Mutating a minibinder against a CheW-like domain

A leucine on a strand of the target offers its greasy side chain to the binder, in a patch bordered by charged residues. The target is a CheW-like domain-containing protein from Planctomycetaceae, and the binder is a helical miniprotein of 64 residues. Every structure and binding outcome here is computed rather than measured.

Target sequence: MQNDRAIASPQKADFIQLVTFRVEDSWMGINIDHIQELNRHIEPTRVPAVDSYVSGVVHLRGEVVTLIDLRILLGYPQAESTESQKAIVVDLGDERIGMLVDHVDDVCTFSCDQIEDYPSHLHQSNYDYFESIINTDHKVISVLNIANVLSVSLTH

Starting binder: PSEIMKYLKKFLEKAGQNFRESRKIGLAYLEKNGATDEEYDEFEDLFRAQKVIPLKEVIKELNQ

A model of the two together, with the target as the first chain:
């Protein structure tokens, strides 16, 4: 109901805005449309979880939010969690999850001309966590497919 | 800028990280005031631009 006229009005989406961050040595990004909040200090309450990537749960604004470690979810060699990790809380309607990352870099705007499909030869996992890449002069940023991350993380 | 858009800009500057609710309130305000299609488009641009500011502020704090 909030946007009855959106279809009737042409929208030009020439640009995309991401929060950029690092997991290990990899640059990643999330569309700011999905960002609920960014936090420094989240100490989860541990739960007996089947999946190793679940760090626990936290209480945010009266709700329980599952906190996951992206290093483990994405299959990086496990290192110990550090106090320097940051949390990115994402929201896709009725679903929320917190993601631990190693460093939050900035909010960046990119031209849609810089967006490329995620390379098909890297598509060998059981699940696609990335939707695209952005090539810049200095680095390659893998854009997270947050719907797929949420789907995997919330089904277990 | 219209008086509608002046109000919405001030409102969004004070909304902080409560993005879902502030967008919902802004769209309701536009509808209540009979906003034009152009003003809806301006609001979407404004909202996206204004989301950047509190996120950059928080990132700056996180990196101190």
């Amino acid at each position: 109901m909030q946007n009855d006229r959106a279809i009737a009005s042409p929208q030009k989406a020439d640009f995309i805005q991401l929060v950029t961050f690092r997991v290990e040595d990899s640059w990643m990004g999330i569309n700011i449309d999905h960002i609920q909040e960014l936090n420094r200090h989240i100490e989860p309450t541990r739960v007996p979880a089947v999946d190793s990537y679940v760090s626990g749960v936290v209480h945010l604004r009266g709700e329980v939010v599952t906190l996951i470690d992206l290093r483990i979810l994405l299959g990086y060699p496990q290192a110990e969690s550090t106090e320097s990790q940051k949390a990115i809380v994402v929201d896709l309607g009725d679903e929320r999850i917190g993601m631990l990352v190693d460093h939050v870099d900035d909010v960046c705007t990119f031209s849609c001309d810089q967006i490329e499909d995620y390379p098909s030869h890297l598509h060998q996992s059981n699940y696609d966590y990335f939707e695209s890449i952005i090539n810049t002069d200095h680095k390659v940023i893998s854009v997270l497919n947050i719907a797929n991350v949420l789907s995997v993380s919330l089904t277990h | 800028p219209s008086e509608i858009m002046k109000y919405l800009k001030k409102f969004l500057e004070k909304a902080g990280q409560n993005f879902r609710e502030s967008r919902k309130i802004g769209l309701a305000y536009l509808e209540k005031n009979g906003a034009t299609d152009e003003e809806y488009d301006e609001f979407e641009d404004l909202f996206r631009a204004q989301k950047v500011i509190p996120l950059k502020e928080v990132i700056k704090e996180l990196n101190q």

That leucine is target Leu38, and binder Leu55, Val58 and Ile59 rest against it from helix 3. Along the same helix, Arg48 and Lys56 form salt bridges with target Asp33 and Asp106, respectively. Mutations always refer to the binder, and each variant is made from and compared with the incumbent, the best design so far.

The first variant, Arg23Ser+Ile59Lys+Glu61Trp, is predicted to bind far worse, and no reliable complex emerges. In the incumbent, Ile59 sits against target Leu38, Val104 and Asp106, the backbone of Glu61 hydrogen-bonds to target Arg40, and Arg23 has no lasting contact. Burying a lysine's charge beside leucine and valine is a plausible cost, although the mutations cannot be separated.

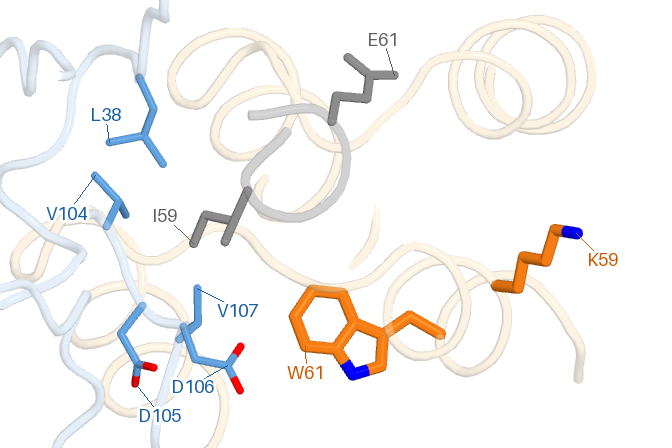
Ile59Lys and Glu61Trp are overlaid on the incumbent's pose near target Leu38, Val104 and Asp106, with old side chains gray, new ones orange and target residues blue. The close-ups each come from a single predicted structure, whose polar contacts are dashed; the text counts only contacts that most of the models share.

Leu27Lys+Glu61Tyr is predicted to be harmless but brings no gain, so it is not kept. Position 27, on helix 2, engages the target with neither side chain. Tyr61 lies against target Arg40 and hydrogen-bonds to it, where glutamate offered only a backbone bond. An added contact does not necessarily improve a design.

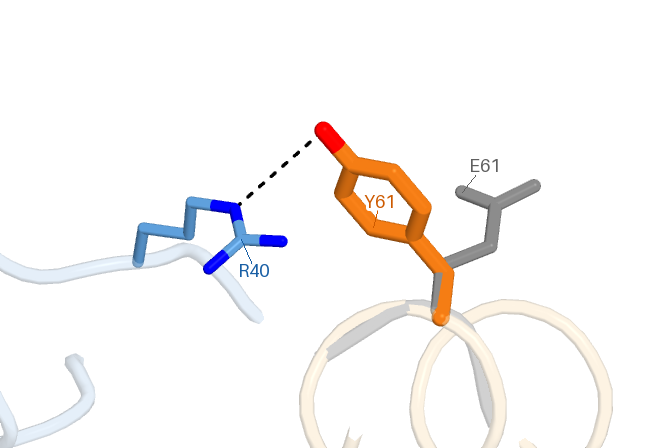
Glu61Tyr is shown with target Arg40.

Leu55Phe+Ile59Leu is a poorer predicted binder. Leu55 touches target Ile32 and Leu38, and the larger phenylalanine also reaches Ile35, Gln36 and Glu37. Leu59 keeps the isoleucine's partners, and binder Lys51 gains a hydrogen bond to the backbone of target Asp33. These contacts do not explain the decline; perhaps the patch is sensitive to side-chain shape.

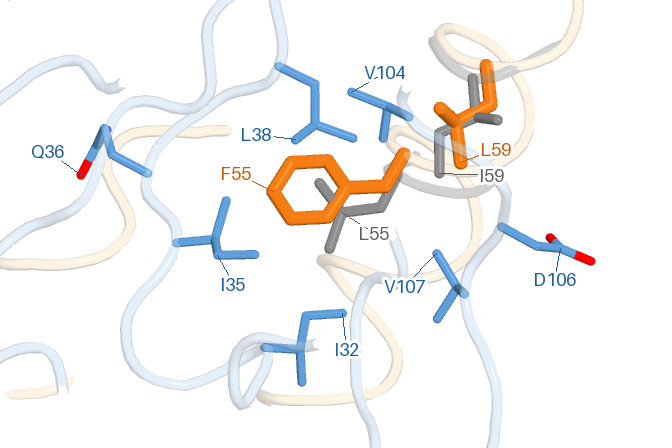
Leu55Phe and Ile59Leu appear with target Ile32, Ile35, Leu38 and Val104.

With Lys24Asn+Asp37Tyr, predicted binding is about unchanged, and the incumbent stays. Position 24 has no regular partner either way, while the tyrosine on helix 3 gives up the aspartate's contact with target Arg5. Elsewhere, binder Arg20 gains a salt bridge to target Glu63, and binder Lys51 settles against target Ile35. Either these changes balance or they matter little.

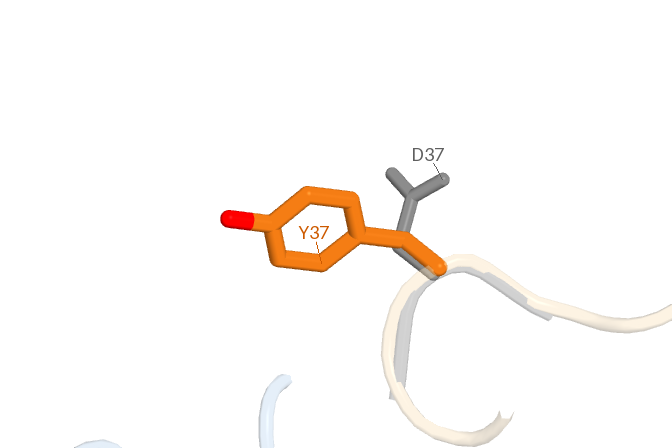
Asp37Tyr is shown with the old binder overlaid on the new pose and no target residue near enough to draw.

Asn18Gly+Glu31Leu+Ala49Glu is favored by the calculation and becomes the incumbent. None of these positions holds a steady contact before or after, so direct interactions do not account for the gain. Glycine might let the loop before helix 2 bend more comfortably, but the substitutions on helices 2 and 3 could equally contribute. All three are carried forward.

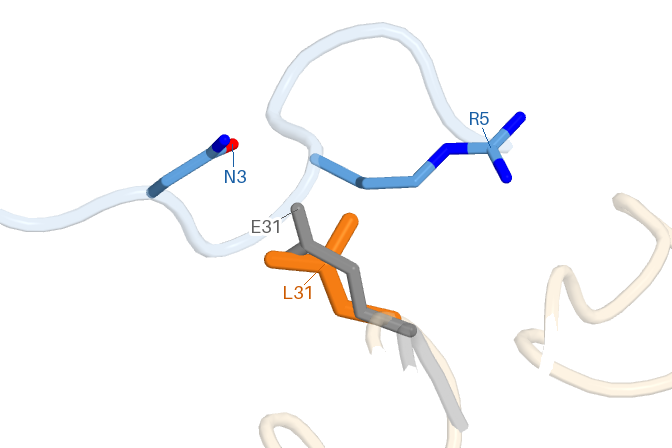
Glu31Leu appears near target Asn3 and Arg5, with the old binder overlaid on the new pose.

Leu27Arg+Gln64Leu is predicted to be very harmful, leaving the binder without a convincing placement. Neither Leu27 on helix 2 nor the terminal Gln64 consistently touches the target, so the contacts offer no explanation. Lysine was tolerated at position 27 in the starting design, which cautions against simply blaming positive charge.

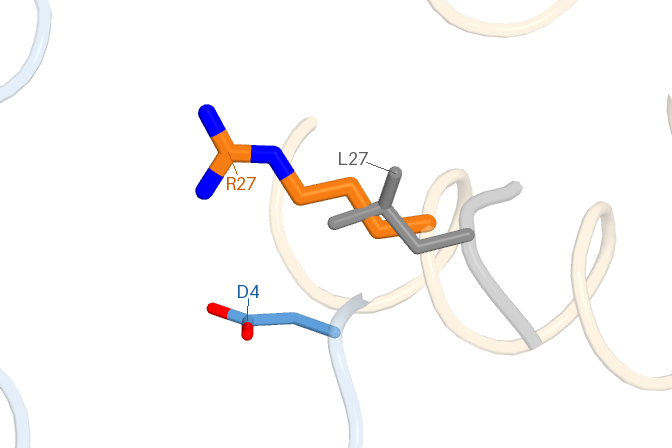
Leu27Arg is overlaid on the incumbent's pose near target Asp4.

Asp41Gln+Lys51Ala+Leu55Tyr is strongly disfavored by the calculation, and its docking is uncertain. Asp41 has no steady partner, but the incumbent's Lys51 hydrogen-bonds to the backbone of target Ile32 and Ile35, which an alanine side chain cannot do. Tyrosine also brings a bulky ring and a hydroxyl to where Leu55 meets target Ile32 and Leu38. Either change could be costly.

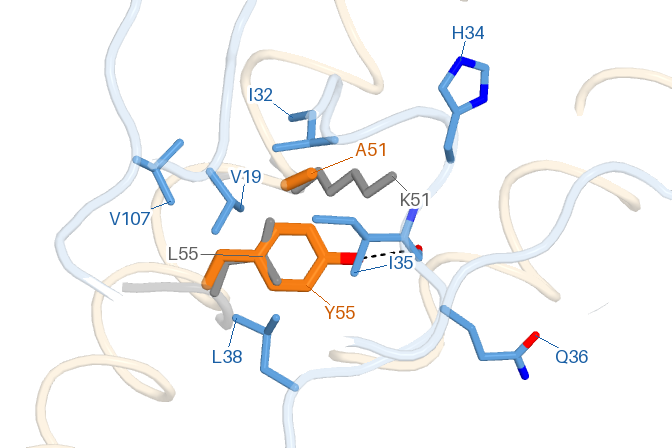
Leu55Tyr and Lys51Ala are shown with target Ile32, Ile35 and Leu38.

Next comes Leu55Ile+Ile59Ala+Leu62Ile, a much poorer predicted binder with no dependable binding geometry. All three original residues touch target Leu38 from one face of helix 3, and Leu62 extends to target Asn39, Arg40 and Lys86. The replacements remain nonpolar, but alanine is short and isoleucine branches closer to the backbone than leucine. Hydrophobic character alone seems insufficient here.

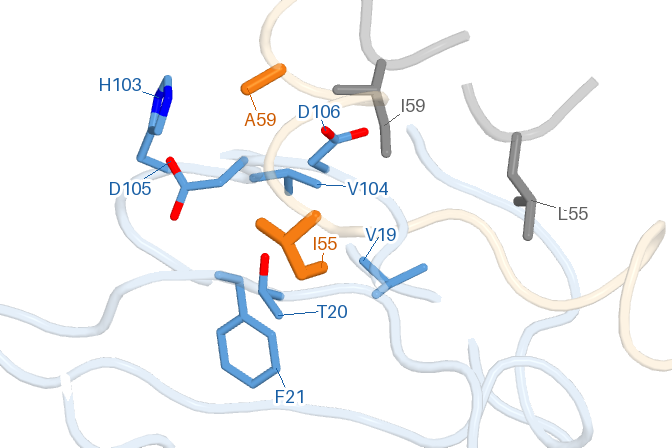
Leu55Ile and Ile59Ala are overlaid on the incumbent's pose near target Val19, Val104 and Asp106.

Pro1Met+Glu61Ile is predicted to bind far worse and yields no trustworthy complex. Pro1 has no lasting contact, and Glu61 bonds to target Arg40 through its backbone, which isoleucine could in principle also do. Since tyrosine was tolerated, the acid appears dispensable. Isoleucine's branching may disturb the end of the helix, though an effect of Met1 cannot be excluded.

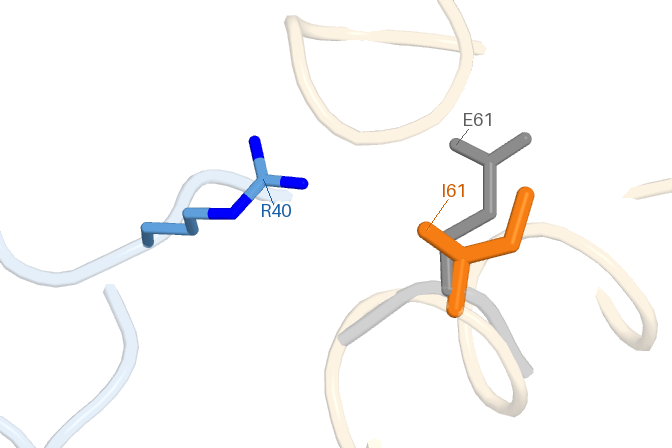
Glu61Ile is shown beside target Arg40.

The calculation heavily disfavors Asp41Ser+Lys51Glu and cannot place it with confidence. Asp41 has no regular contact to lose, whereas Lys51 donates hydrogen bonds to the backbone of target Ile32 and Ile35. Glutamate cannot donate these and would bring negative charge near target Asp33. The lysine is the likelier cause, but both variants that replace it also change position 41.

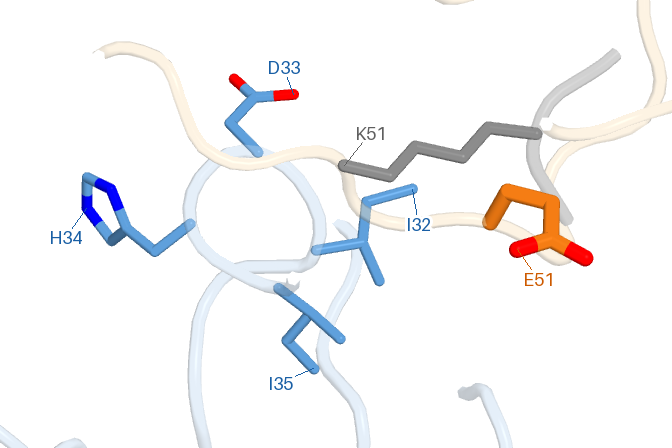
Lys51Glu is overlaid on the incumbent's pose beside target Ile32, Asp33, His34 and Ile35.

For Ile59Lys+Asn63Met, the predicted effect is severely harmful, with no clear binding mode. Lysine again replaces the isoleucine lying against target Leu38, Val104 and Asp106. Methionine, meanwhile, lacks the amide of Asn63, which hydrogen-bonds to the backbone of target Val104. The end of helix 3 may therefore lose both nonpolar and polar support.

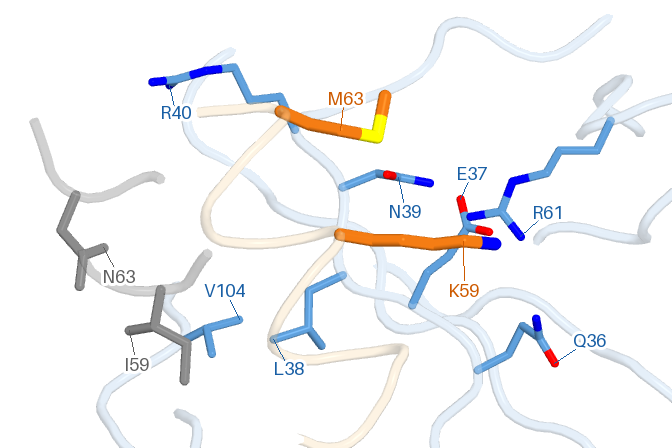
Ile59Lys and Asn63Met are overlaid on the incumbent's pose with target Leu38, Arg40 and Val104.

Arg20Val+Lys51Trp+Ile59Met is a far poorer predicted binder, and its position on the target is unresolved. Valine cannot form the salt bridge from Arg20 on helix 2 to target Asp91. Tryptophan puts a large ring where Lys51 reaches the target backbone, and flexible methionine replaces Ile59 against target Leu38 and Val104. With every mutation at the interface, none can be singled out.

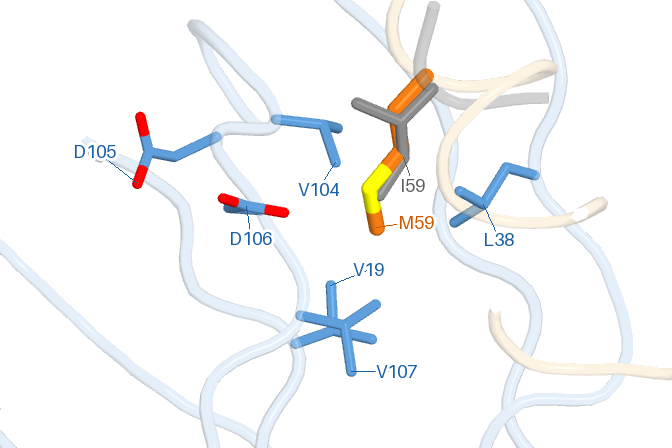
Ile59Met is shown among target Val19, Leu38, Val104 and Asp106.

Arg20Leu+Gln64Ile is predicted to bind much worse, again without a credible complex. Leucine cannot pair with target Asp91 as arginine does, while Gln64 has no steady contact. Losing the salt bridge is the natural reading, yet an earlier variant with a hydrophobic residue at position 64 also fared badly, so doubt remains.

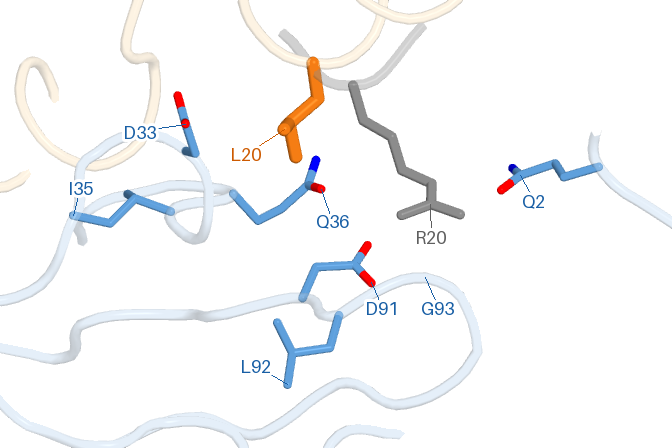
Arg20Leu is overlaid on the incumbent's pose near target Gln36, Asp91 and Gly93.

Glu44Phe+Ile59Lys+Asn63Glu is disfavored by the calculation, and the binder adopts a different pose. Position 44 on helix 3, previously without a partner, now lays its ring against target Glu37 and Arg61. Lys59 loses the isoleucine's packing around target Leu38, and Glu63 loses the bond to target Val104. The new arrangement appears to be an inadequate substitute for the original one.

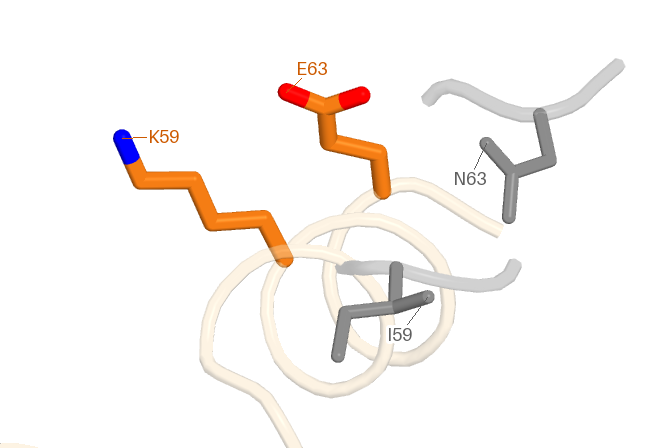
Ile59Lys and Asn63Glu are shown with the old binder overlaid on the new pose and no target residue within drawing range.

Ser22Thr+Pro54Val is predicted to bind far better and becomes the incumbent. Neither position steadily touches the target before or after, but new hydrogen bonds appear around the start of helix 2. The backbone of binder Gln17 bonds to target Arg61, Gly18 pairs backbone to backbone with target Gln36, and the Phe19 backbone also bonds to Gln36. Proline lacks the amide hydrogen that a helix uses, so replacing it may regularize helix 3, while threonine may adjust helix 2. Either could help seat the loop, and both are carried forward.

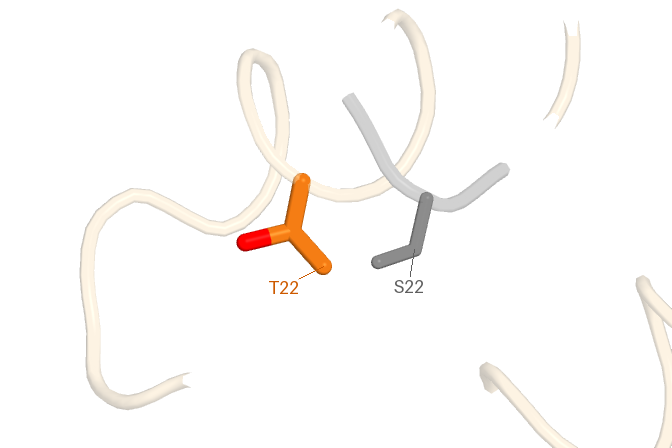
Ser22Thr is shown with no target residue close enough to draw.

Gln17Asp+Leu55Gly is predicted to be very harmful. Binder Gln17 lies against target Glu37 and Leu38 and hydrogen-bonds to Leu38 and Arg61; aspartate trades all this for a salt bridge to Arg61. Leu55 nestles among target Ile32, Ile35, Leu38 and Val107, whereas glycine only grazes the last two. Binder Gly18, Phe19 and Glu21 also lose their bonds to target Gln36. New packing by binder Phe19 and Arg20 apparently cannot compensate.

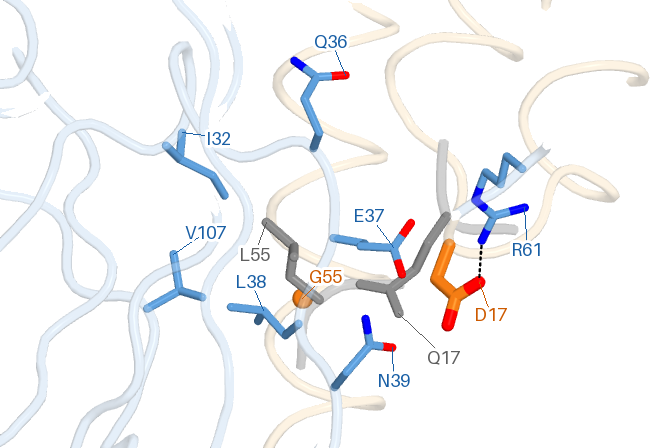
Gln17Asp and Leu55Gly appear with target Ile32, Gln36, Leu38, Arg61 and Val107.

Gly18Asn+Arg48Lys is predicted to bind worse. Lys48 preserves the packing against target Ile32 and the salt bridge to Asp33, but drops the hydrogen bond to the target's own Gln17. Asn18 merely brushes target Gln36 and Arg61, losing glycine's backbone pairing, and binder Gln17, Phe19 and Glu21 lose hydrogen bonds to those target residues. This suggests that glycine permits a useful loop shape, although no variant isolates it.

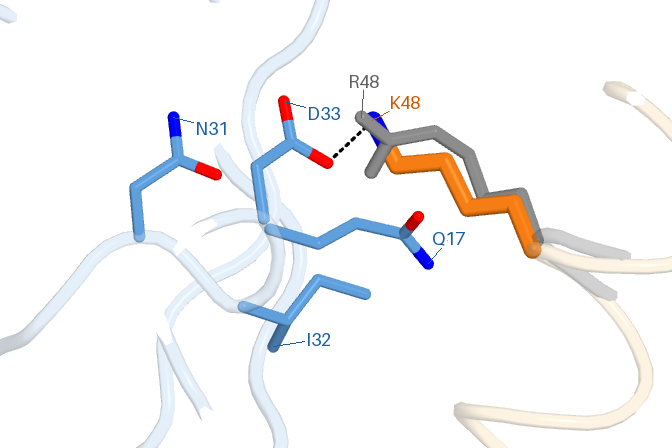
Arg48Lys is shown with target Gln17, Asn31, Ile32 and Asp33.

The best design overall carries Asn18Gly+Ser22Thr+Glu31Leu+Ala49Glu+Pro54Val. It is predicted to bind far better than the start, and its interface is modelled with confidence.

Final binder: PSEIMKYLKKFLEKAGQGFRETRKIGLAYLLKNGATDEEYDEFEDLFREQKVIVLKEVIKELNQ

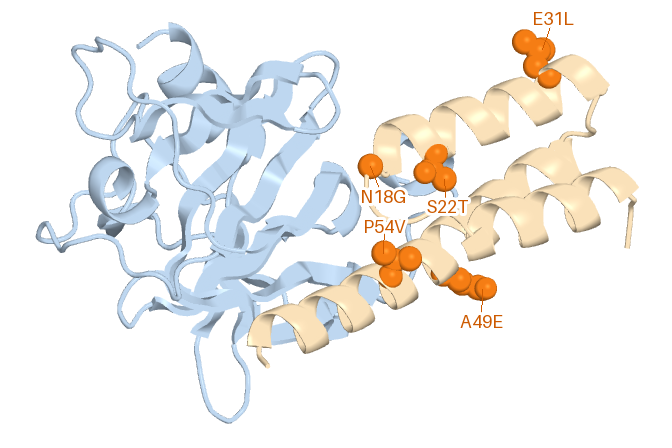
The whole final complex has the target in pale blue and the binder in pale orange, with side chains that differ from the start as orange spheres.

Against this target, the predictions favor a closely fitted aliphatic face on helix 3. Binder Leu55, Val58, Ile59 and Leu62 gather around target Leu38, while binder Val52 covers target Val107. Polar side chains border this face: positive Arg48 and Lys56 pair with target Asp33 and Asp106, and Lys51 and Asn63 hydrogen-bond to the target backbone. Val52, Lys56 and Val58 are never mutated, so their roles rest on modelled contacts alone.

The predictions also favor a second foothold around the start of helix 2, with binder Gln17 against target Leu38, a small Gly18 paired with target Gln36, and Arg20 and Glu21 bridging to target Asp91 and Arg96. Both improvements come from positions that had no steady contact when mutated, so residues that may shape the binder deserve attention too.

Because mutations always arrive in groups here, the cautions are inferences. The calculations disfavor designs with an aromatic ring or glycine at position 55, a lysine or shortened side chain at 59, a lost positive charge at 20 or 51, or loop changes that give up the hydrogen bonds to target Gln36.